Substitutions in a minibinder against a bacterial GIY-YIG nuclease family protein

The target was a GIY-YIG nuclease family protein from bacteria.

Target sequence: MYFVYILYSDKCNKYYIGQTESLTRRVEEHNQGKGGLFTSACIPWKLVYHESFESRQEAIKREREVKGKKSRKYIEYLIQSRSTERL

Starting binder sequence: GNGESEEEKYEREKRRLIRDVRRLVKEELKNRPISKRRLERIIHDASEFLNAQGLSAEYSVEEVREFFAQ

The two are predicted to dock like this:
Amino acid sequence: MYFVYILYSDKCNKYYIGQTESLTRRVEEHNQGKGGLFTSACIPWKLVYHESFESRQEAIKREREVKGKKSRKYIEYLIQSRSTERL
Amino acid sequence: GNGESEEEKYEREKRRLIRDVRRLVKEELKNRPISKRRLERIIHDASEFLNAQGLSAEYSVEEVREFFAQ
């Protein structure tokens, strides 16, 4: 199972889009400072959105699509759509 | 669009981002004693961070400056 995910940092007011095979491990890695200099400067990160895929290629394609929108509004649209599911 | 595929557009914009980040990081660090290895790590980490935010190449310059201006 492969995931496209979006993290949010309240400290930096920034999103982070990525792809992984394990959401829990990846979020922990980012919050432990394993994601690089700039990502670590915005700890803590919280998971605010994800999509599941059976294929790595489909997850990579979706990751590129989401990044390619270059739109914070699109990211927030995705997040809002997911949060309405909790009802 | 203009006859360019989505993959070609993504790769072109990613190359532009890396080029602009490299220029900005070198300018910001030109007066600091820094190894080539650490310089390349900073450029890589900044480029990956900005790319992960899904921002255009133009915003990448401002984001890197903001990081070093703190």

All structures and effects described here came from computational assessment of the interface, and none was measured experimentally.

The first variant had glutamate in place of the binder's Lys9, in helix 1, and tyrosine in place of Asn51, in helix 2. Lys9 had no stable contact with the target, and Asn51 only grazed target Lys67. The variant ranked about level with the starting design, which remained the parent sequence. Glu9 found no partner, while Tyr51 lay against target Lys67. An aromatic ring can cover the aliphatic stem of a lysine, but the pair of substitutions brought no net benefit.

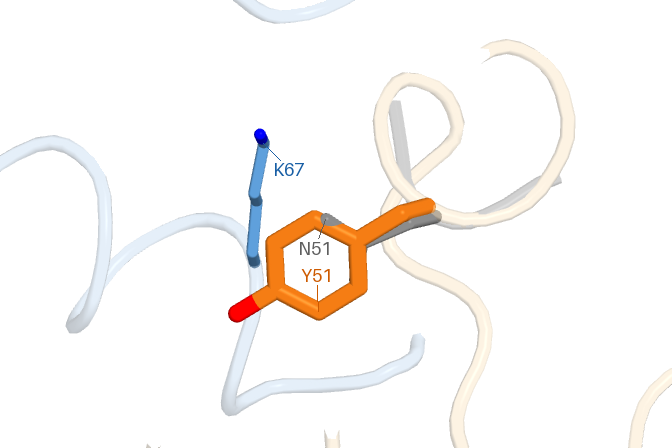
Tyrosine in place of binder Asn51 beside target Lys67, with the old side chain in gray, the new one in orange and the target residue in blue. In every panel, a dashed line is a polar contact in that particular model; the discussion ignores those that don't recur across predictions.

Arginine was next tried in place of the binder's Lys14, a helix 1 residue with no lasting target contact. The ranking was essentially unchanged, and the substitution was not kept. Arg14 did not engage the target either, so exchanging one positive side chain for another probably mattered little here.

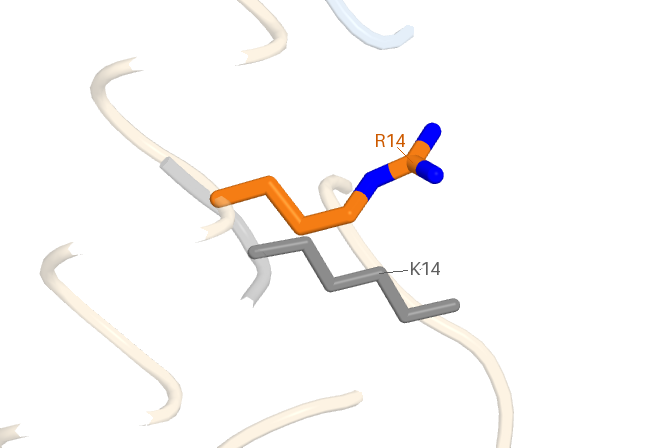
Arginine in place of binder Lys14, with the old binder overlaid on the new pose and no target residue near enough to show.

Another variant altered helix 2, with glutamate in place of Asp45 and asparagine in place of Ala52. Asp45 had rested against target Gly36, Leu37 and Phe38 and hydrogen-bonded to the backbone of Leu37. Ala52 had touched target Tyr16 and shared a main-chain hydrogen bond with target Ile17. This variant ranked worse than the parent sequence and could not be placed reliably on the target. Both original residues were short and approached the target backbone closely, so longer side chains may not have fitted, although the two effects could not be separated.

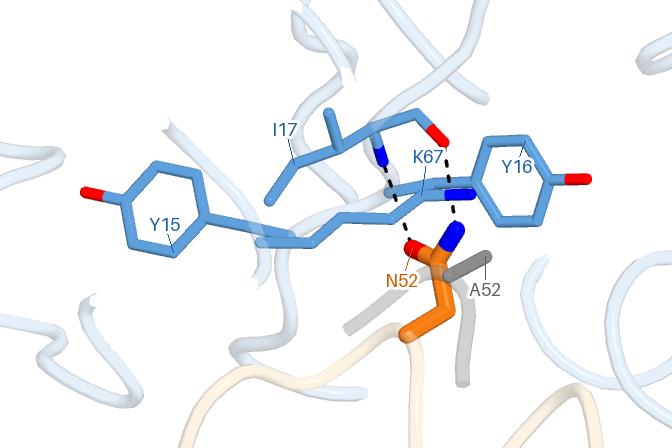
Asparagine in place of binder Ala52, shown with target Tyr15, Tyr16, Ile17 and Lys67.

Tyrosine in place of Asp45 was then tested alone, again changing the residue that met target Gly36, Leu37 and Phe38. It too ranked worse, and no dependable binding pose emerged. The result suggested that this site suited a compact hydrogen-bond acceptor near the backbone of target Leu37, a geometry that neither a bulky ring nor the longer glutamate would easily reproduce.

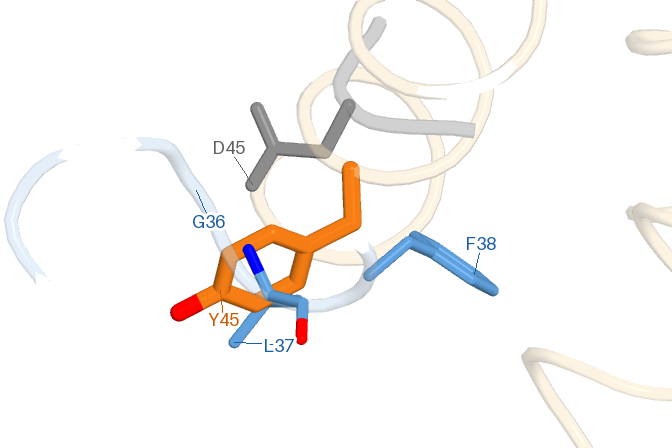
Tyrosine in place of binder Asp45, overlaid on the parent pose with target Gly36, Leu37 and Phe38.

Nearer the start of helix 2, tyrosine was introduced in place of Arg38, which had no persistent contact with the target. The variant ranked better and became the parent sequence. Tyr38 settled against target Leu37, and binder Arg41 gained a contact with the same leucine. The likely benefit was better coverage of this hydrophobic side chain by the aromatic ring and the aliphatic part of Arg41.

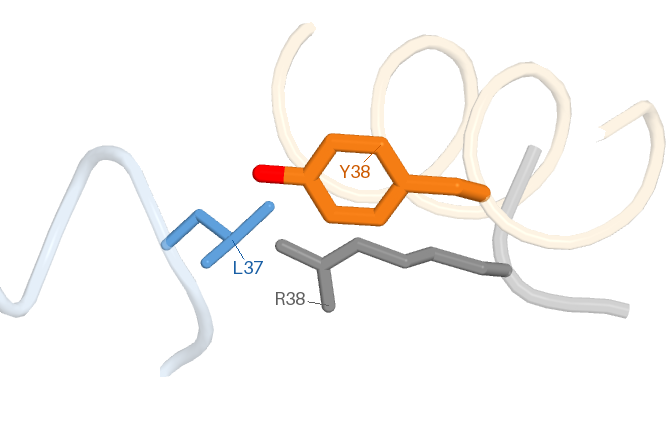
Tyrosine in place of binder Arg38, next to target Leu37.

On this background, glutamate in place of Lys9 was combined with leucine in place of the loop residue Ile34. Neither original residue had engaged the target steadily. The combination ranked worse and was dropped. The binder shifted, with Glu9 forming a salt bridge to target Lys73, and binder Tyr10, Leu17 and Val21 meeting target Lys70, Lys14 and Phe38, respectively. Binder Tyr10 and Glu11 lost their interactions with target Arg64, and binder Glu13 lost its salt bridge to target Lys70. The new contacts apparently did not compensate, though the shift could not be assigned to either substitution.

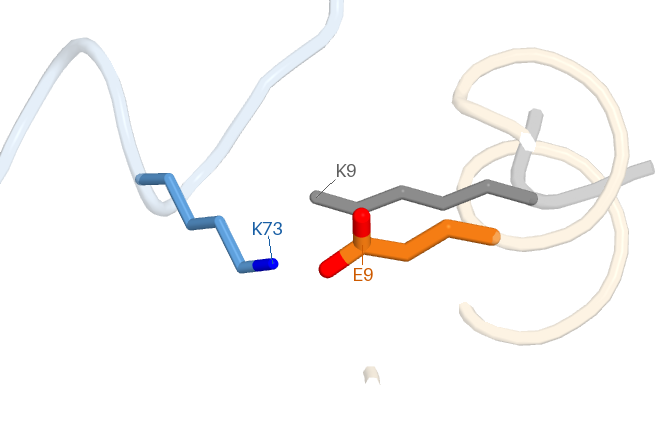
Glutamate in place of binder Lys9 near target Lys73, with the old binder overlaid on the new pose.

The next variant put arginine back in place of Tyr38, which had covered target Leu37, and histidine in place of Asn51, which had brushed target Lys67. It ranked worse than the parent sequence. Arg38 made no stable contact, and His51 reached Lys67 only marginally. Loss of the packing on Leu37 was the simplest explanation, consistent with the earlier gain at position 38, although the histidine may have contributed.

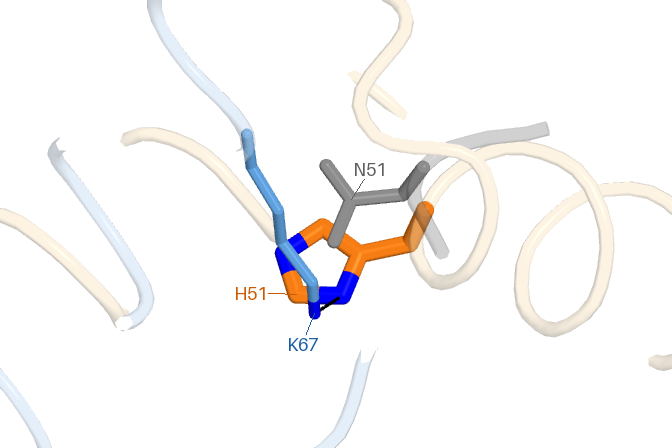
Histidine in place of binder Asn51, shown with target Lys67.

Tyrosine in place of Asn51 was then examined by itself, at the site of the glancing contact with target Lys67. The substitution ranked worse, and asparagine was retained. Tyr51 again leaned on Lys67, so the contacts did not explain the decline. In neither variant containing Tyr51 did the added packing come with an improvement.

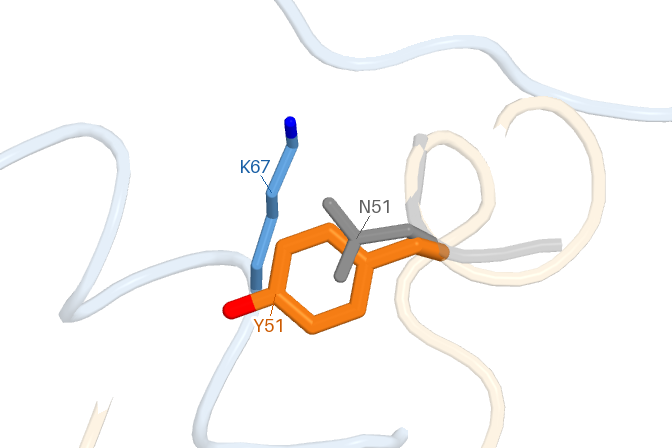
Tyrosine in place of binder Asn51, alongside target Lys67.

Glutamate in place of Lys9 was also paired with alanine in place of Ser60, in helix 3. Both original residues lacked a regular partner on the target. This variant ranked far better and was carried forward as the parent sequence. Glu9 lay against target Arg64 and formed a salt bridge with it, while Ala60 made no steady contact. Binder Glu6 gained packing on target Lys61 and a salt bridge to Arg64, and binder Glu7 paired with target Arg56. In exchange, the salt bridges from binder Glu11 to target Arg64 and from binder Glu13 to target Lys70 disappeared, as did the contact of binder Gln53 with target Lys14.

A more acidic helix 1 plausibly matched this basic face of the target better. However, Glu9 had already appeared in one neutral and one worse variant, without reaching Arg64 in either, and Ala60 was never tested alone. The gain could therefore be attributed only to the pair.

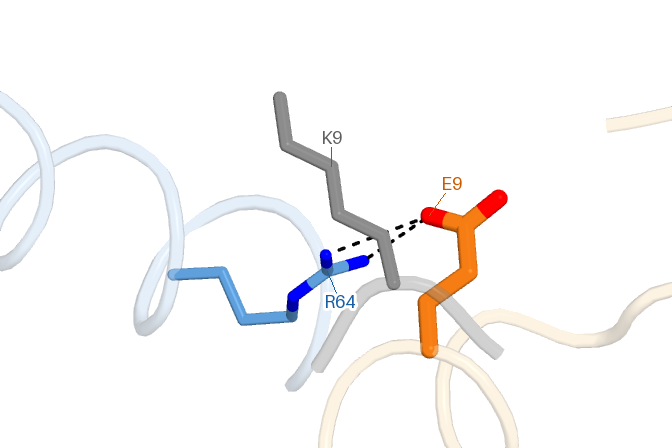
Glutamate in place of binder Lys9 near target Arg64, with the old binder overlaid on the new pose.

Proline in place of Ala52 was tested together with leucine in place of Phe67, in helix 3. Ala52 had contacted target Tyr16 and the backbone of target Ile17, while Phe67 had nestled against target Leu37, Phe38 and Ala41. The result ranked far worse, with no trustworthy placement of the binder. Proline lacks an amide hydrogen and distorts helices, so it may have disrupted the backbone pairing, and leucine may have filled the hydrophobic site less well. Either change could have been responsible.

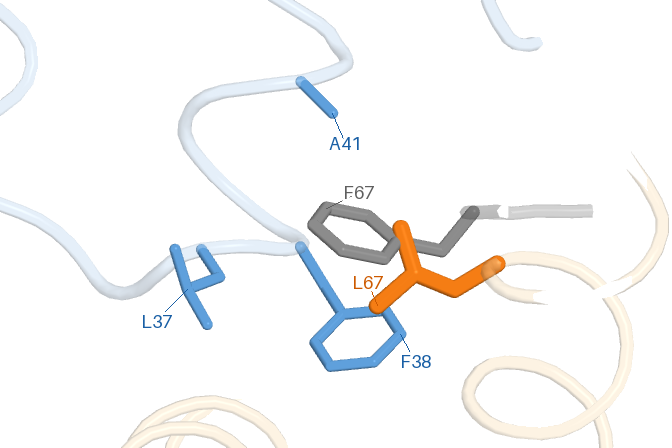
Leucine in place of binder Phe67, overlaid on the parent pose with target Leu37, Phe38 and Ala41.

A further variant carried tryptophan in place of Glu7 and tyrosine in place of Phe49. Glu7 had formed a salt bridge with target Arg56, and Phe49, in helix 2, had sat among target Lys14, Tyr16, Phe38, Thr39 and Trp45. Against the parent sequence, it ranked far worse. Trp7 touched target Ile60 instead of Arg56, and Tyr49 kept Phe38, Thr39 and Trp45 but lost Lys14 and Tyr16. Binder Glu6 also lost its salt bridge to target Arg64, and binder Tyr10 parted from target Glu63. Weaker charge pairing and a hydroxyl poorly accommodated in a largely nonpolar pocket were both plausible causes.

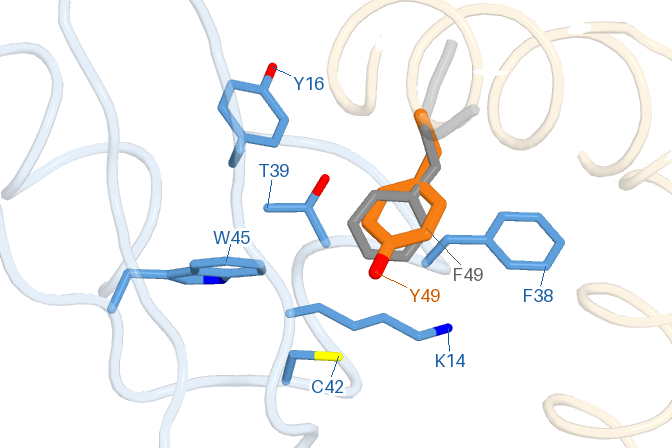
Tyrosine in place of binder Phe49, shown with target Lys14, Tyr16, Phe38, Thr39, Cys42 and Trp45.

In helix 1, aspartate in place of Glu6 was combined with isoleucine in place of Glu13. Both glutamates had formed salt bridges with target Arg64, and Glu6 had also touched target Lys61. Together the substitutions ranked far worse. Neither new residue held a target contact, and the links from binder Glu66 to target Lys14 and from binder Phe67 to target Ala41 were lost. Aspartate kept the charge with less reach, whereas isoleucine removed it, so both may have undermined the acidic cluster around Arg64.

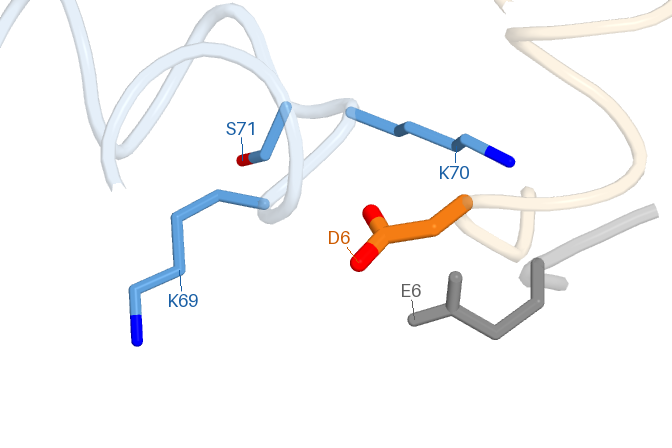
Aspartate in place of binder Glu6, shown with target Lys69, Lys70 and Ser71 and with the old binder overlaid on the new pose.

In helix 2, glutamine in place of Arg41 accompanied valine in place of Ile42. Arg41 had lain against target Leu37, and Ile42 against target Phe38. The variant ranked far worse, and its position on the target was uncertain. Both replacements were shorter and may have left these adjacent hydrophobic residues less well covered, but their individual shares were unknown.

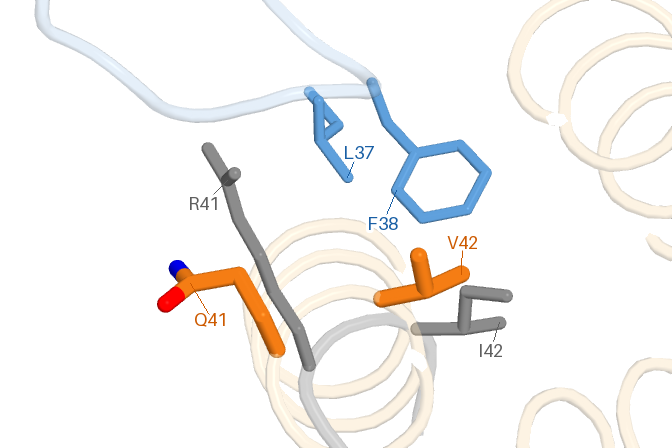
Glutamine in place of binder Arg41 and valine in place of binder Ile42, with target Leu37 and Phe38.

Methionine was tried alone in place of Phe67, the helix 3 residue contacting target Leu37, Phe38 and Ala41. This single substitution ranked far worse. Met67 made no lasting contact, and the binder moved, bringing its Val21 and Leu24 onto target Phe38 and its Tyr10 onto target Lys70. Binder Glu6 separated from target Lys61 and Arg64, and binder Glu7 from target Arg56. The flat, rigid ring of Phe67 therefore seemed to help hold the whole pose in a way that a flexible hydrophobic chain did not, which was also compatible with the Leu67 variant.

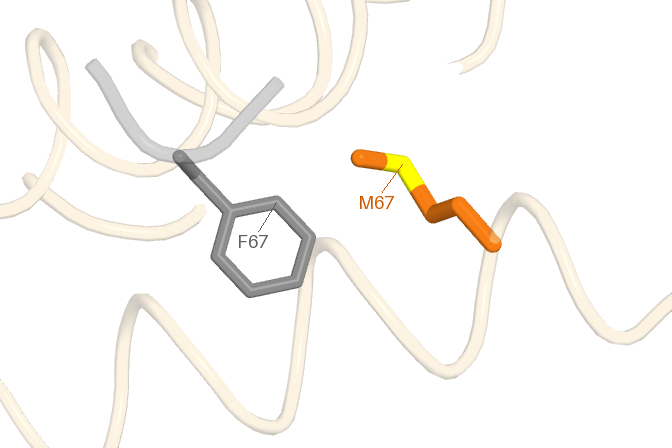
Methionine in place of binder Phe67, with the old binder overlaid on the new pose and no target residue near enough to show.

Arginine in place of Glu6 was then paired with phenylalanine in place of Tyr10. Glu6 had engaged target Lys61 and Arg64, while Tyr10 had rested on target Glu63 and Arg64 and hydrogen-bonded to target Glu63 and Lys67. The pair ranked far worse and yielded no reliable pose. Arginine would be expected to repel the basic surface, and phenylalanine lacks a hydroxyl for side-chain hydrogen bonds, so either or both could have caused the decline.

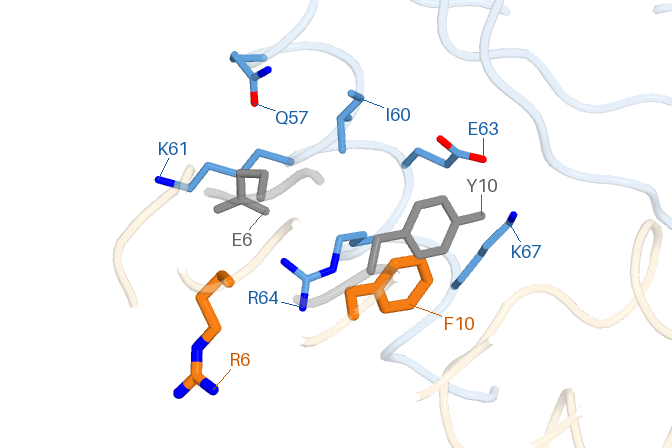
Arginine in place of binder Glu6 and phenylalanine in place of binder Tyr10, overlaid on the parent pose with target Gln57, Ile60, Lys61, Glu63, Arg64 and Lys67.

Valine was introduced in place of Ala46, a helix 2 residue touching target Phe38. The variant ranked about the same as the parent sequence, which was retained. Val46 kept the contact with Phe38, suggesting that the site tolerated a slightly larger nonpolar side chain without profiting from it.

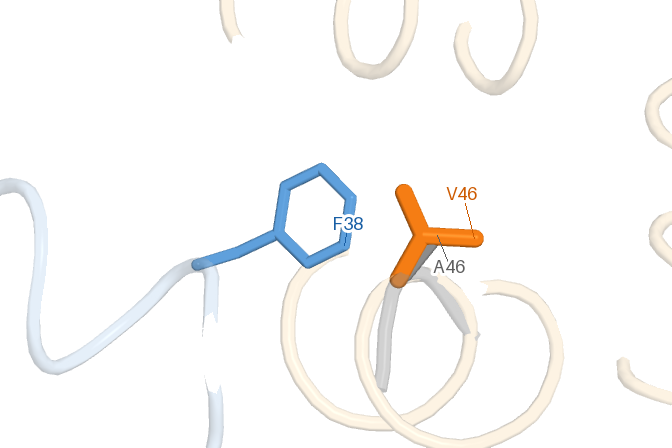
Valine in place of binder Ala46, beside target Phe38.

The best design overall had glutamate in place of Lys9, tyrosine in place of Arg38 and alanine in place of Ser60. It ranked far better than the starting design, and its interface was predicted with confidence.

Final binder sequence: GNGESEEEEYEREKRRLIRDVRRLVKEELKNRPISKRYLERIIHDASEFLNAQGLSAEYAVEEVREFFAQ

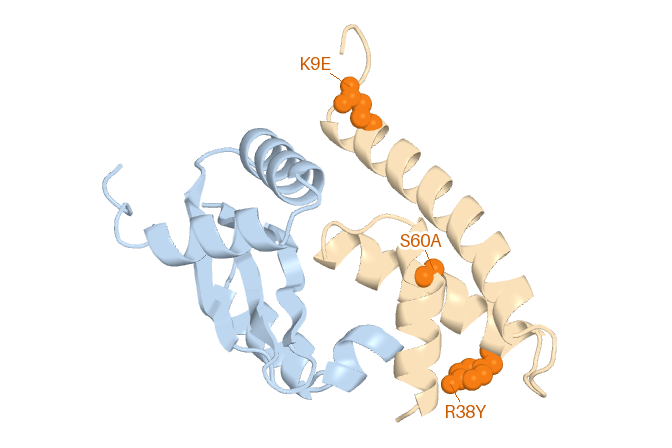
The whole final complex, with the target in pale blue, the binder in pale orange and the side chains that differ from the start as orange spheres.

Taken together, the predictions favored a binder that covered target Leu37 and Phe38 with nonpolar groups. Binder Arg41, Ile42, Ala46, Phe49, Val64 and Phe67 supplied this cover, with Phe49 extending to target Tyr16 and Trp45. Single substitutions most directly supported phenylalanine at position 67 and aspartate at position 45, where the binder hydrogen-bonded to the target backbone, while position 46 accepted alanine or valine. Tyrosine was preferred to arginine at position 38, although its contact with Leu37 was not among those seen in the final complex. Further along helix 2, the favored design kept Asn51, by then hydrogen-bonded to target Lys67, and the small Ala52, paired with the backbone of target Ile17.

The predictions also favored glutamates facing the target's basic residues: binder Glu6, Glu9 and Glu13 around target Arg64, Glu7 at target Arg56, and Glu63 and Glu66 at target Lys14. Binder Tyr10 added hydrogen bonds to target Glu63 and Lys67. The computed rankings argued against tyrosine at binder positions 45 and 51 and methionine at position 67. With less certainty, because the substitutions came in pairs, they also argued against shortening, removing or reversing the acidic side chains of helix 1, trimming positions 41 and 42, placing asparagine or proline at position 52, and exchanging phenylalanine and tyrosine at positions 10 and 49.